# A nanobody on an M48 family metallopeptidase: changing the interface residue by residue

The surface covered here belongs to an M48 family metallopeptidase from Aminiphilus, one of a family of zinc-dependent proteases. It is a mixed surface. Helical stretches offer prolines, small residues and a glutamate, while neighbouring strands offer a phenylalanine and several arginines. A binder therefore meets greasy patches and positive charge side by side. The binder is a nanobody, a single antibody domain that makes contact through three variable loops (CDR1, CDR2 and CDR3) and part of its framework.

Structures and outcomes alike are computed: binding effects are predicted from modelled interfaces, not measured.

Target sequence: MKESPEFSFASATTLPFLGRHLPLTVIPPEPGTPLFRLSDERFELRRDGRDRGASLFADWCAAWLRPHIASRLPGLAEKAGVTYSGFSVRTCRSRWGSCSASGRLSFASGLAMAETDLIEYVLVHELCHRREMNHSSRFWNHVERLLPDWRSRRSRLRELSPLLRFFR

Starting nanobody sequence: QVKLQESGGGLVQPGESLTLSCAVSVRISLLFALGWYRQAPGKQREMVASIFENDMIMYLDSVKGRFTVSRDNTKNTVKLQMNSLKPEDTAIYYCNALLNIGGDYDNYWGQGTQVTVSS

Modelled complex:
């Protein structure tokens, strides 16, 4: 499997965020400055944190996602007519999200790299598992009721799947 | 369990002000987020204003400049100051908290307080 389109932090000069590619700059160590940050539409990585760049970016993505998921999820759940037990944001290499039988939702840190309508699609997808735990036509009817354009969003998100393997 | 109790709702005229208050049963410095959501008839519940850890604050765009959220760690309360109220602000307002338990973010909700702005 050579020349995978997988994102690799070791060779990156840009990082994806919300469907955009923003510059990544290595900066000198500075007291009081975080090891990794987004400033003026540029990601900055302190040189003394460089060996941990991928995990720092994953942590930054999760920290950005949590408030945004928290703000959107209650309204989407109500629109879908379901409840959920809570959510987590974790690094995941194999999927963008999941829903347990008990109603706990989990989302990949890598969702911060996708456009906002793709993030919304994943929130809706996992909420709809509260009605159907499989991917039957009934499940997709629930998704379609909330997002009529779900097929386009799903297709666009699948093109981004290699990015999940960045966050080991 | 986190328990949340709202107060301060009521009926007001357009342009008037209200202050909502929420008493929280745990130390609010331990919460990931604490704030206010609202639900108008026929609409989905939406975040109005929330204070996240590290004092990051998010506001609904339509209330920016009119509403201010604040917390008092000593009294274990969060407040929503609502100025220049409009009929479209009519809703049930819910206090909301998020607690981080081992990386799982669990929501807690108050019972809600009605705010009605006359048309």
């Amino acid at each position: 499997m050579k020349e995978s389109p997988e994102f690799s932090f070791a060779s990156a000069t840009t990082l994806p965020f919300l469907g955009r590619h923003l510059p990544l700059t290595v900066i000198p160590p500075e007291p009081g400055t975080p090891l990794f940050r987004l400033s003026d539409e540029r990601f900055e990585l302190r040189r003394d944190g460089r060996d941990r760049g991928a995990s720092l970016f994953a942590d930054w993505c999760a920290a950005w996602l949590r408030p945004h998921i928290a703000s959107r999820l209650p309204g989407l759940a109500e629109k879908a007519g379901v409840t959920y037990s809570g959510f987590s944001v974790r690094t995941c290499r194999s999927r963008w999200g999941s829903c347990s039988a008990s109603g706990r939702l989990s989302f990949a840190s890598g969702l911060a790299m996708a456009e906002t309508d793709l993030i919304e699609y994943v929130l809706v997808h996992e909420l709809c598992h509260r009605r159907e735990m499989n991917h039957s036509s009934r499940f997709w009817n629930h998704v379609e009721r909330l997002l009529p354009d779900w097929r386009s969003r799903r297709s666009r998100l699948r093109e981004l799947s290699p990015l999940l393997r960045f966050f080991r | 369990q986190v328990k949340l109790q709202e107060s301060g709702g009521g009926l007001v005229q357009p342009g008037e002000s209200l202050t909502l208050s929420c008493a929280v049963s745990v130390r609010i410095s331990l919460l990931f987020a604490l704030g206010w959501y609202r639900q108008a008839p026929g609409k989905q519940r939406e975040m109005v204003a929330s204070i996240f850890e590290n004092d990051m604050i998010m506001y609904l765009d339509s209330v920016k400049g009119r509403f201010t959220v604040s917390r008092d760690n000593t009294k274990n309360t969060v407040k929503l100051q609502m100025n220049s109220l409009k009929p479209e602000d009519t809703a049930i307002y819910y206090c909301n908290a998020l607690l981080n338990i081992g990386g799982d973010y669990d929501n807690y909700w108050g019972q809600g307080t009605q705010v009605t702005v006359s048309s």

Numbering runs sequentially along each chain, not by an antibody scheme. In the starting model, the binder's Phe32 (CDR1) and its Phe52, Met56 and Met58 (CDR2) gather around the target's Pro67. In CDR3, Leu98 and Tyr105 meet the target's Phe87, Asp104 and Asp106 pair with its Arg90 and Arg104, and Asn107 hydrogen-bonds to its Tyr84. Framework residues, among them Tyr37, Gln39 and Trp109, hold the target's Ala70, Glu78 and Pro74. Each design below is compared with the reference, the best design so far.

1. G103S + D106N in the binder is expected to lower affinity for the target. Both changes lie in CDR3. Residue 103 only grazes the target's strand, as glycine or as serine. Asp106 forms a salt bridge with the target's Arg104, whereas Asn106 merely comes near Ser85 and Gly86. Asparagine has no charge, so the lost ion pair is a likely reason. The reference stays as it was.

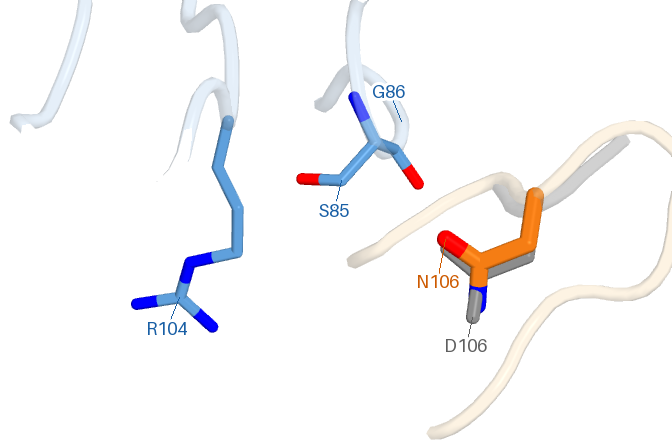
D106N in the binder, with the target's Ser85, Gly86 and Arg104 (old side chain gray, new one orange, target residues blue). Here and below, any dashes link polar atoms that lie close in one sampled model; the text follows the consensus of the predictions, so the two can differ.

2. What happens to predicted binding with F32Y + L34M is that it goes down, and by a wide margin. Phe32 packs against the target's Arg66 and Pro67, while Leu34, also in CDR1, has no steady contact. The model gives no reliable placement for the variant, so its new contacts cannot be read. Tyrosine's added hydroxyl may suit this greasy contact poorly, but the two changes are not separated. The reference is kept.

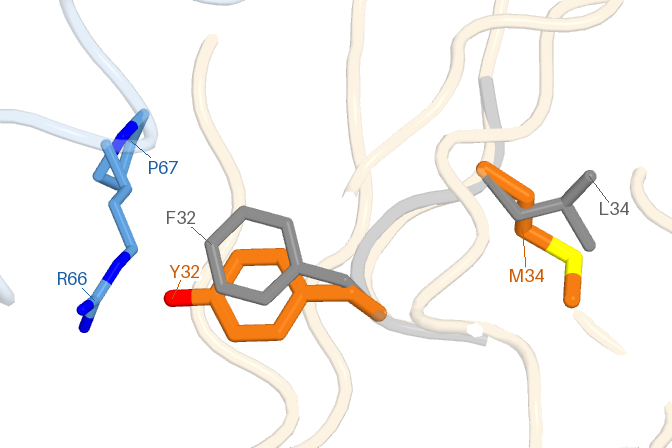
F32Y + L34M laid onto the earlier design's pose, with the target's Arg66 and Pro67.

3. The computed verdict on F32Y + L98N is strongly reduced binding. Phe32 is the residue on Arg66 and Pro67; Leu98, at the start of CDR3, packs on the target's Phe87. Again the variant's pose is too uncertain to interpret. Asparagine is polar where leucine is greasy, which plausibly weakens the contact with Phe87, though F32Y may contribute as well. The reference does not change.

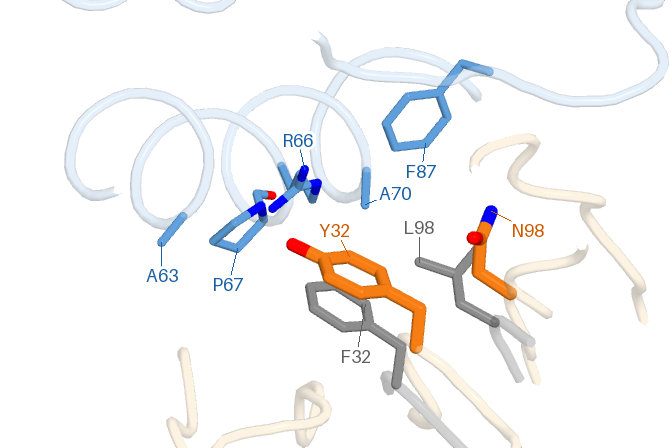
F32Y + L98N, with the target's Ala63, Arg66, Pro67, Ala70 and Phe87.

4. Relative to the reference, G103A + Y105F + D106E is predicted to bind much worse. Tyr105 is a busy CDR3 residue: it hydrogen-bonds to the target's Arg66, packs on Arg66 and Phe87, and pairs backbone to backbone with Phe87. Asp106 holds Arg104, and Gly103 lies lightly along the strand. No trustworthy pose shows what replaces these contacts. Phenylalanine lacks the hydroxyl of tyrosine, so a lost hydrogen bond is one possible cause among three changes. The reference stands.

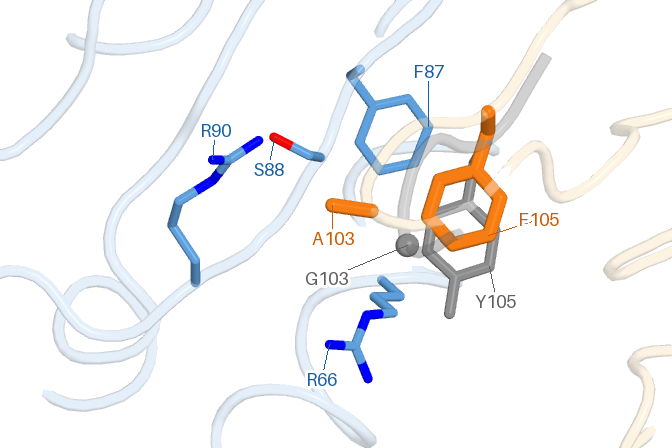
G103A + Y105F, with the target's Arg66, Phe87, Ser88 and Arg90.

5. Change: D104M + Y105R + D106Y. Predicted effect on the binder's hold on the target: much looser. The reference has Asp104 paired with Arg90 and packed on Arg104, Tyr105 on Arg66 and Phe87, and Asp106 paired with Arg104. The variant's own contacts cannot be modelled with confidence. Arg105 would bring positive charge towards the target's Arg66, and like charges repel, but the share of each change is unknown. The reference is retained.

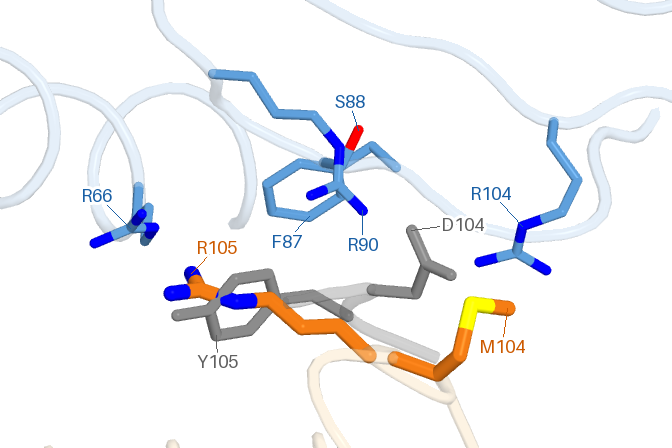
D104M + Y105R laid onto the earlier design's pose, with the target's Arg66, Phe87, Ser88, Arg90 and Arg104.

6. D104I in the binder is expected to raise affinity for the target. Asp104 pairs with the target's Arg90 and packs on its Arg104. Ile104 gives up the salt bridge but packs on Gly86 and Arg104. As this is a single change, the predicted gain belongs to it. A plausible reading is that greasy packing here is worth more than the ion pair. D104I is carried forward in a new reference.

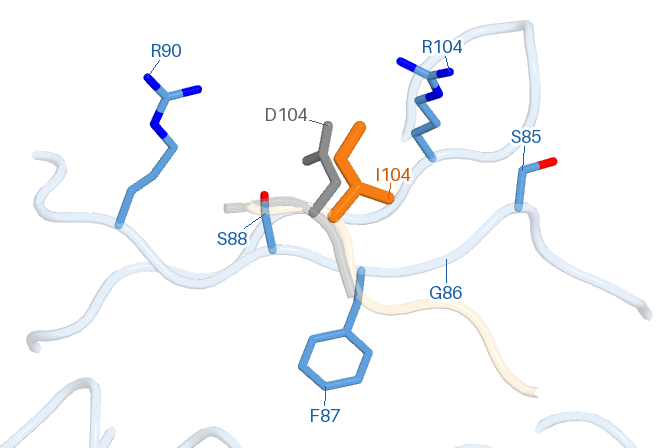
D104I, with the target's Ser85, Gly86, Phe87, Ser88, Arg90 and Arg104.

7. What happens to predicted binding with F52N is that it goes down, steeply. Phe52, in CDR2, packs on the target's Pro67. The variant has no dependable pose, but the change stands alone, so the loss can be assigned to it. Asparagine is smaller and polar, and probably makes a poor substitute for an aromatic ring against proline. The reference keeps Phe52.

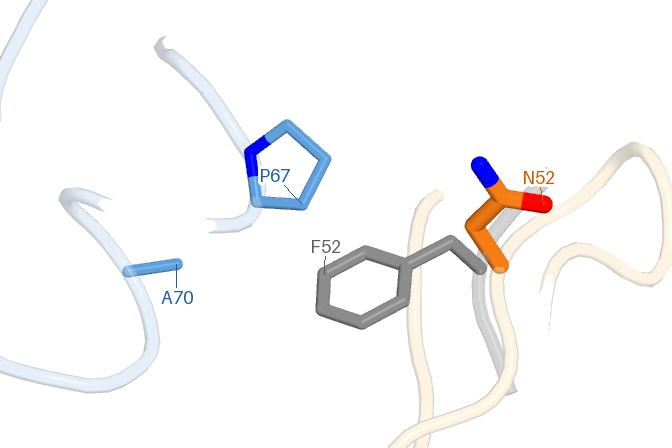
F52N laid onto the earlier design's pose, with the target's Pro67 and Ala70.

8. The computed verdict on F32Y + F52M + I104E is severely reduced binding. Two changes alter the aromatic pair near Pro67, and the third replaces the isoleucine that packs on Gly86 and Arg104. The new interface is not modelled reliably. Glutamate puts a charge where a greasy side chain sat, which may undo that packing, but the three effects cannot be told apart. The reference remains.

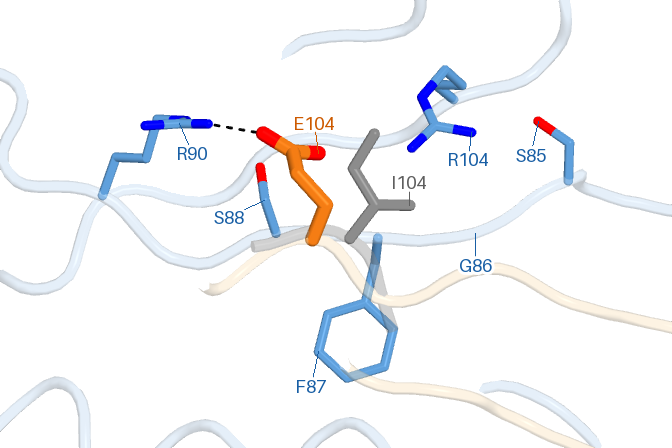
I104E, with the target's Ser85, Gly86, Phe87, Ser88, Arg90 and Arg104.

9. Relative to the reference, G103D + N107H is predicted to bind better. Asp103 still only skims the target, now reaching towards Arg66. Asn107 hydrogen-bonds to Tyr84; His107 instead uses its side chain to hydrogen-bond to the backbone of Ala70, and packs on Ala70 and Pro74. Elsewhere, Tyr37 gains packing on Ser71 and Leu98 loses its contact with Phe87. Histidine's ring may simply offer more packing surface than asparagine, though the changes came together. Both enter the new reference.

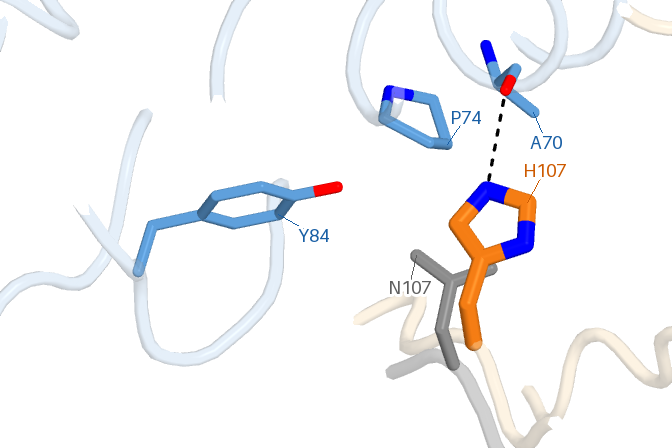
N107H, with the target's Ala70, Pro74 and Tyr84.

10. Change: M58V + D103E + Y105N. Predicted effect on the binder's hold on the target: far looser. Met58 packs on Pro67 and His68, but Val58 only brushes them and Ser71. Glu103 and Asn105 have no steady contact, so everything Tyr105 does at Arg66 and Phe87 is gone. The whole pose differs, which blurs residue-by-residue comparison. Losing tyrosine's aromatic ring is a likely contributor. The reference is unchanged.

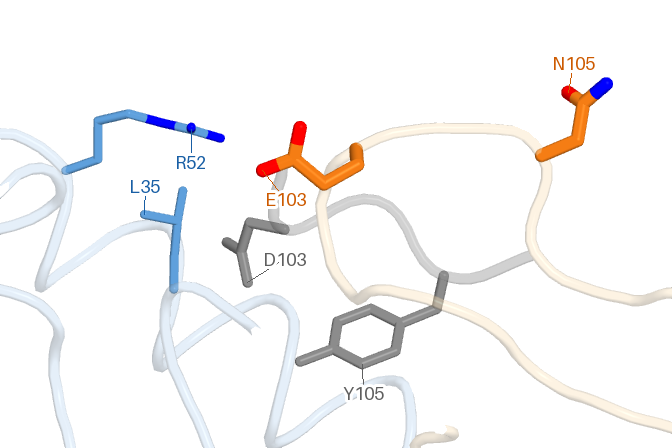
Y105N + D103E, with the old binder laid onto the new pose and the target's Leu35 and Arg52 drawn.

11. L98I + I104W + Y105I in the binder is expected to lower affinity for the target, by a large amount. Residue 98 lies loosely near Ala70 either way. Trp104 packs on Phe87, Ser88 and Arg104 but leaves Gly86. Ile105 keeps its packing and backbone pairing but, having no hydroxyl, probably cannot replace the hydrogen bond to Arg66. Tyr37 loses Ser71, while Arg45 and Asp106 gain salt bridges with Glu78 and Arg104 respectively. These contacts do not account for so large a drop. The reference holds.

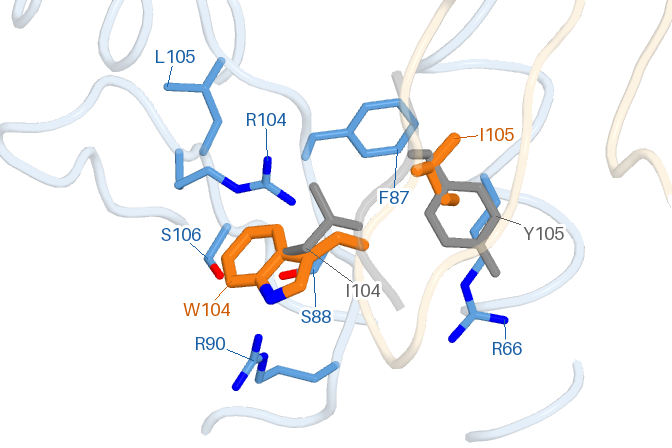
I104W + Y105I, with the target's Arg66, Phe87, Ser88, Arg90, Arg104, Leu105 and Ser106.

12. What happens to predicted binding with M56L + G102N + D106Y is that it goes up. Leu56 keeps methionine's contact with Pro67, and residue 102 touches nothing steadily before or after. In this reference Asp106 no longer pairs with Arg104 but packs on Gly86; Tyr106 covers Ser85 as well. Leu98 regains Phe87, Asp103 forms a salt bridge with Arg66, and His107 adds packing on Tyr84. Tyrosine's larger side chain may help, but no single change can claim the gain. All three join the reference.

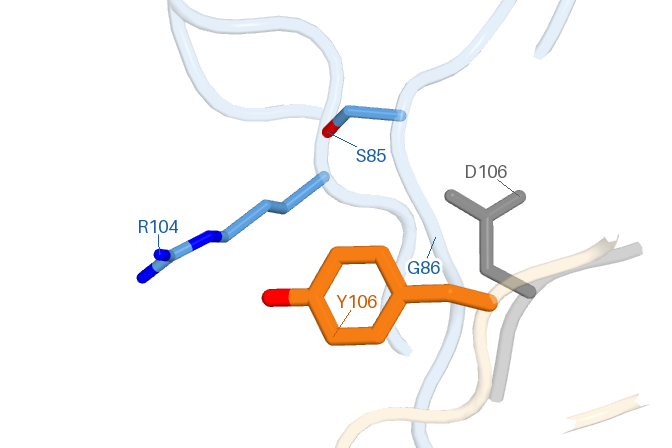
D106Y, with the target's Ser85, Gly86 and Arg104.

13. The computed verdict on N102M + Y105S + H107F is reduced binding. Residue 102 remains without steady contact. Ser105 keeps the hydrogen bond to Arg66 and the pairing with Phe87, but no longer packs on Arg66. Phe107 adds packing on Phe87 yet loses the hydrogen bond to Tyr84, and Arg45 gains a salt bridge with Glu78. Serine's small size may cost packing that the gains do not repay. The reference stays in place.

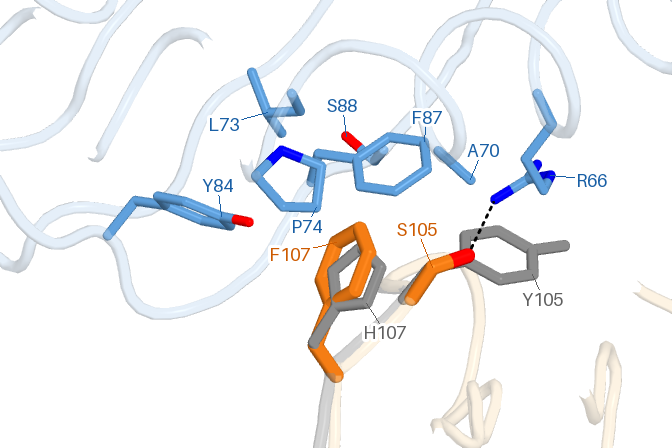
H107F + Y105S, with the target's Arg66, Ala70, Leu73, Pro74, Tyr84, Phe87 and Ser88.

14. Relative to the reference, L56F + L98Q is predicted to bind worse. Phe56 still packs on Pro67. Gln98 leaves Phe87, packs on Ala70 and hydrogen-bonds to that residue's backbone through its side chain. Other contacts slip: Arg45's backbone hydrogen bond to Glu78, Tyr106 on Gly86 and His107 on Ala70. A polar side chain is probably a weaker partner for Phe87 than leucine, though L56F is not excluded. The reference is not replaced.

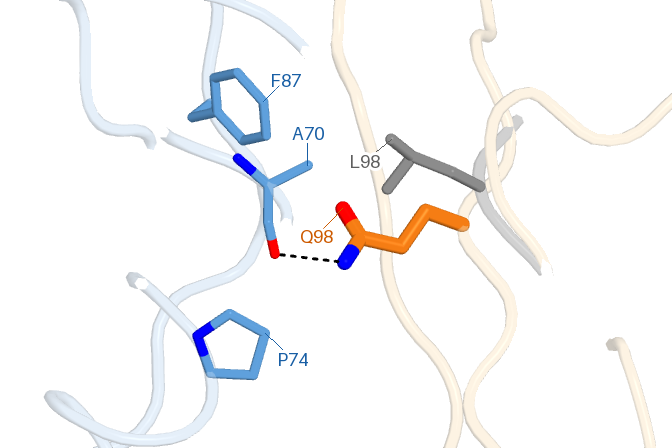
L98Q, with the target's Ala70, Pro74 and Phe87.

15. Change: D103W + Y105D. Predicted effect on the binder's hold on the target: much looser. Asp103 forms a salt bridge with Arg66, and Tyr105 contacts Arg66 and Phe87. The variant's contacts cannot be placed with confidence. Tryptophan has no charge to pair with Arg66, which may explain part of the loss; Y105D may explain the rest. The reference is again kept.

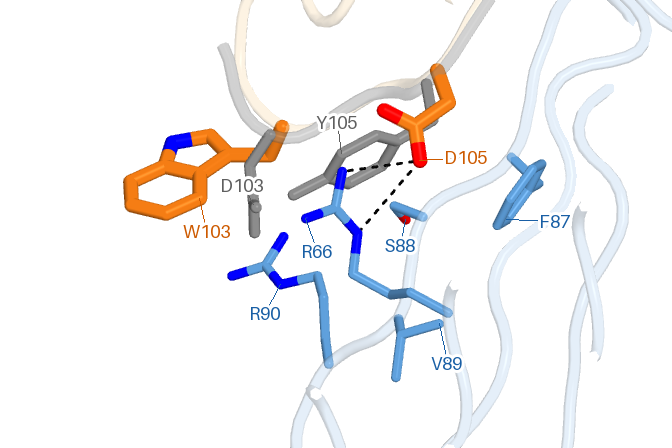
Y105D + D103W, with the target's Arg66, Phe87, Ser88, Val89 and Arg90.

The overall best is the design of paragraph 12, predicted to bind far better than the start. It carries M56L, G102N, G103D, D104I, D106Y and N107H.

Final nanobody sequence: QVKLQESGGGLVQPGESLTLSCAVSVRISLLFALGWYRQAPGKQREMVASIFENDLIMYLDSVKGRFTVSRDNTKNTVKLQMNSLKPEDTAIYYCNALLNINDIYYHYWGQGTQVTVSS

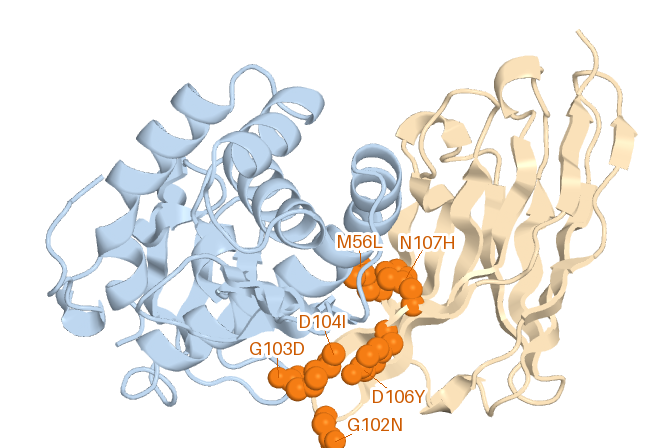
The whole final complex, target pale blue and binder pale orange, with the side chains that differ from the start as orange spheres.

What does this target want from a binder? Around its Pro67, the predictions favor greasy side chains. Phe52 has the clearest support, since F52N alone is predicted to be costly. Phe32 looks worth keeping, though F32Y was only tried alongside other changes. Position 56 keeps its contact as methionine, leucine or phenylalanine.

In CDR3, position 104 favors isoleucine over aspartate, the other clean comparison. Tyr105 appears central: all six replacements occur in designs predicted to be weaker, though never alone. Leucine at 98 suits Phe87, and polar substitutes there look unpromising. Asp103 can pair with Arg66, and His107 can both pack and hydrogen-bond. Position 106 depends on its surroundings: aspartate serves while it pairs with Arg104, and tyrosine fits the later interface.

The predictions advise against polar side chains in the greasy patches, against trading away Tyr105 and, more tentatively, against positive charge near Arg66. The framework contacts were never varied directly, so their importance remains untested.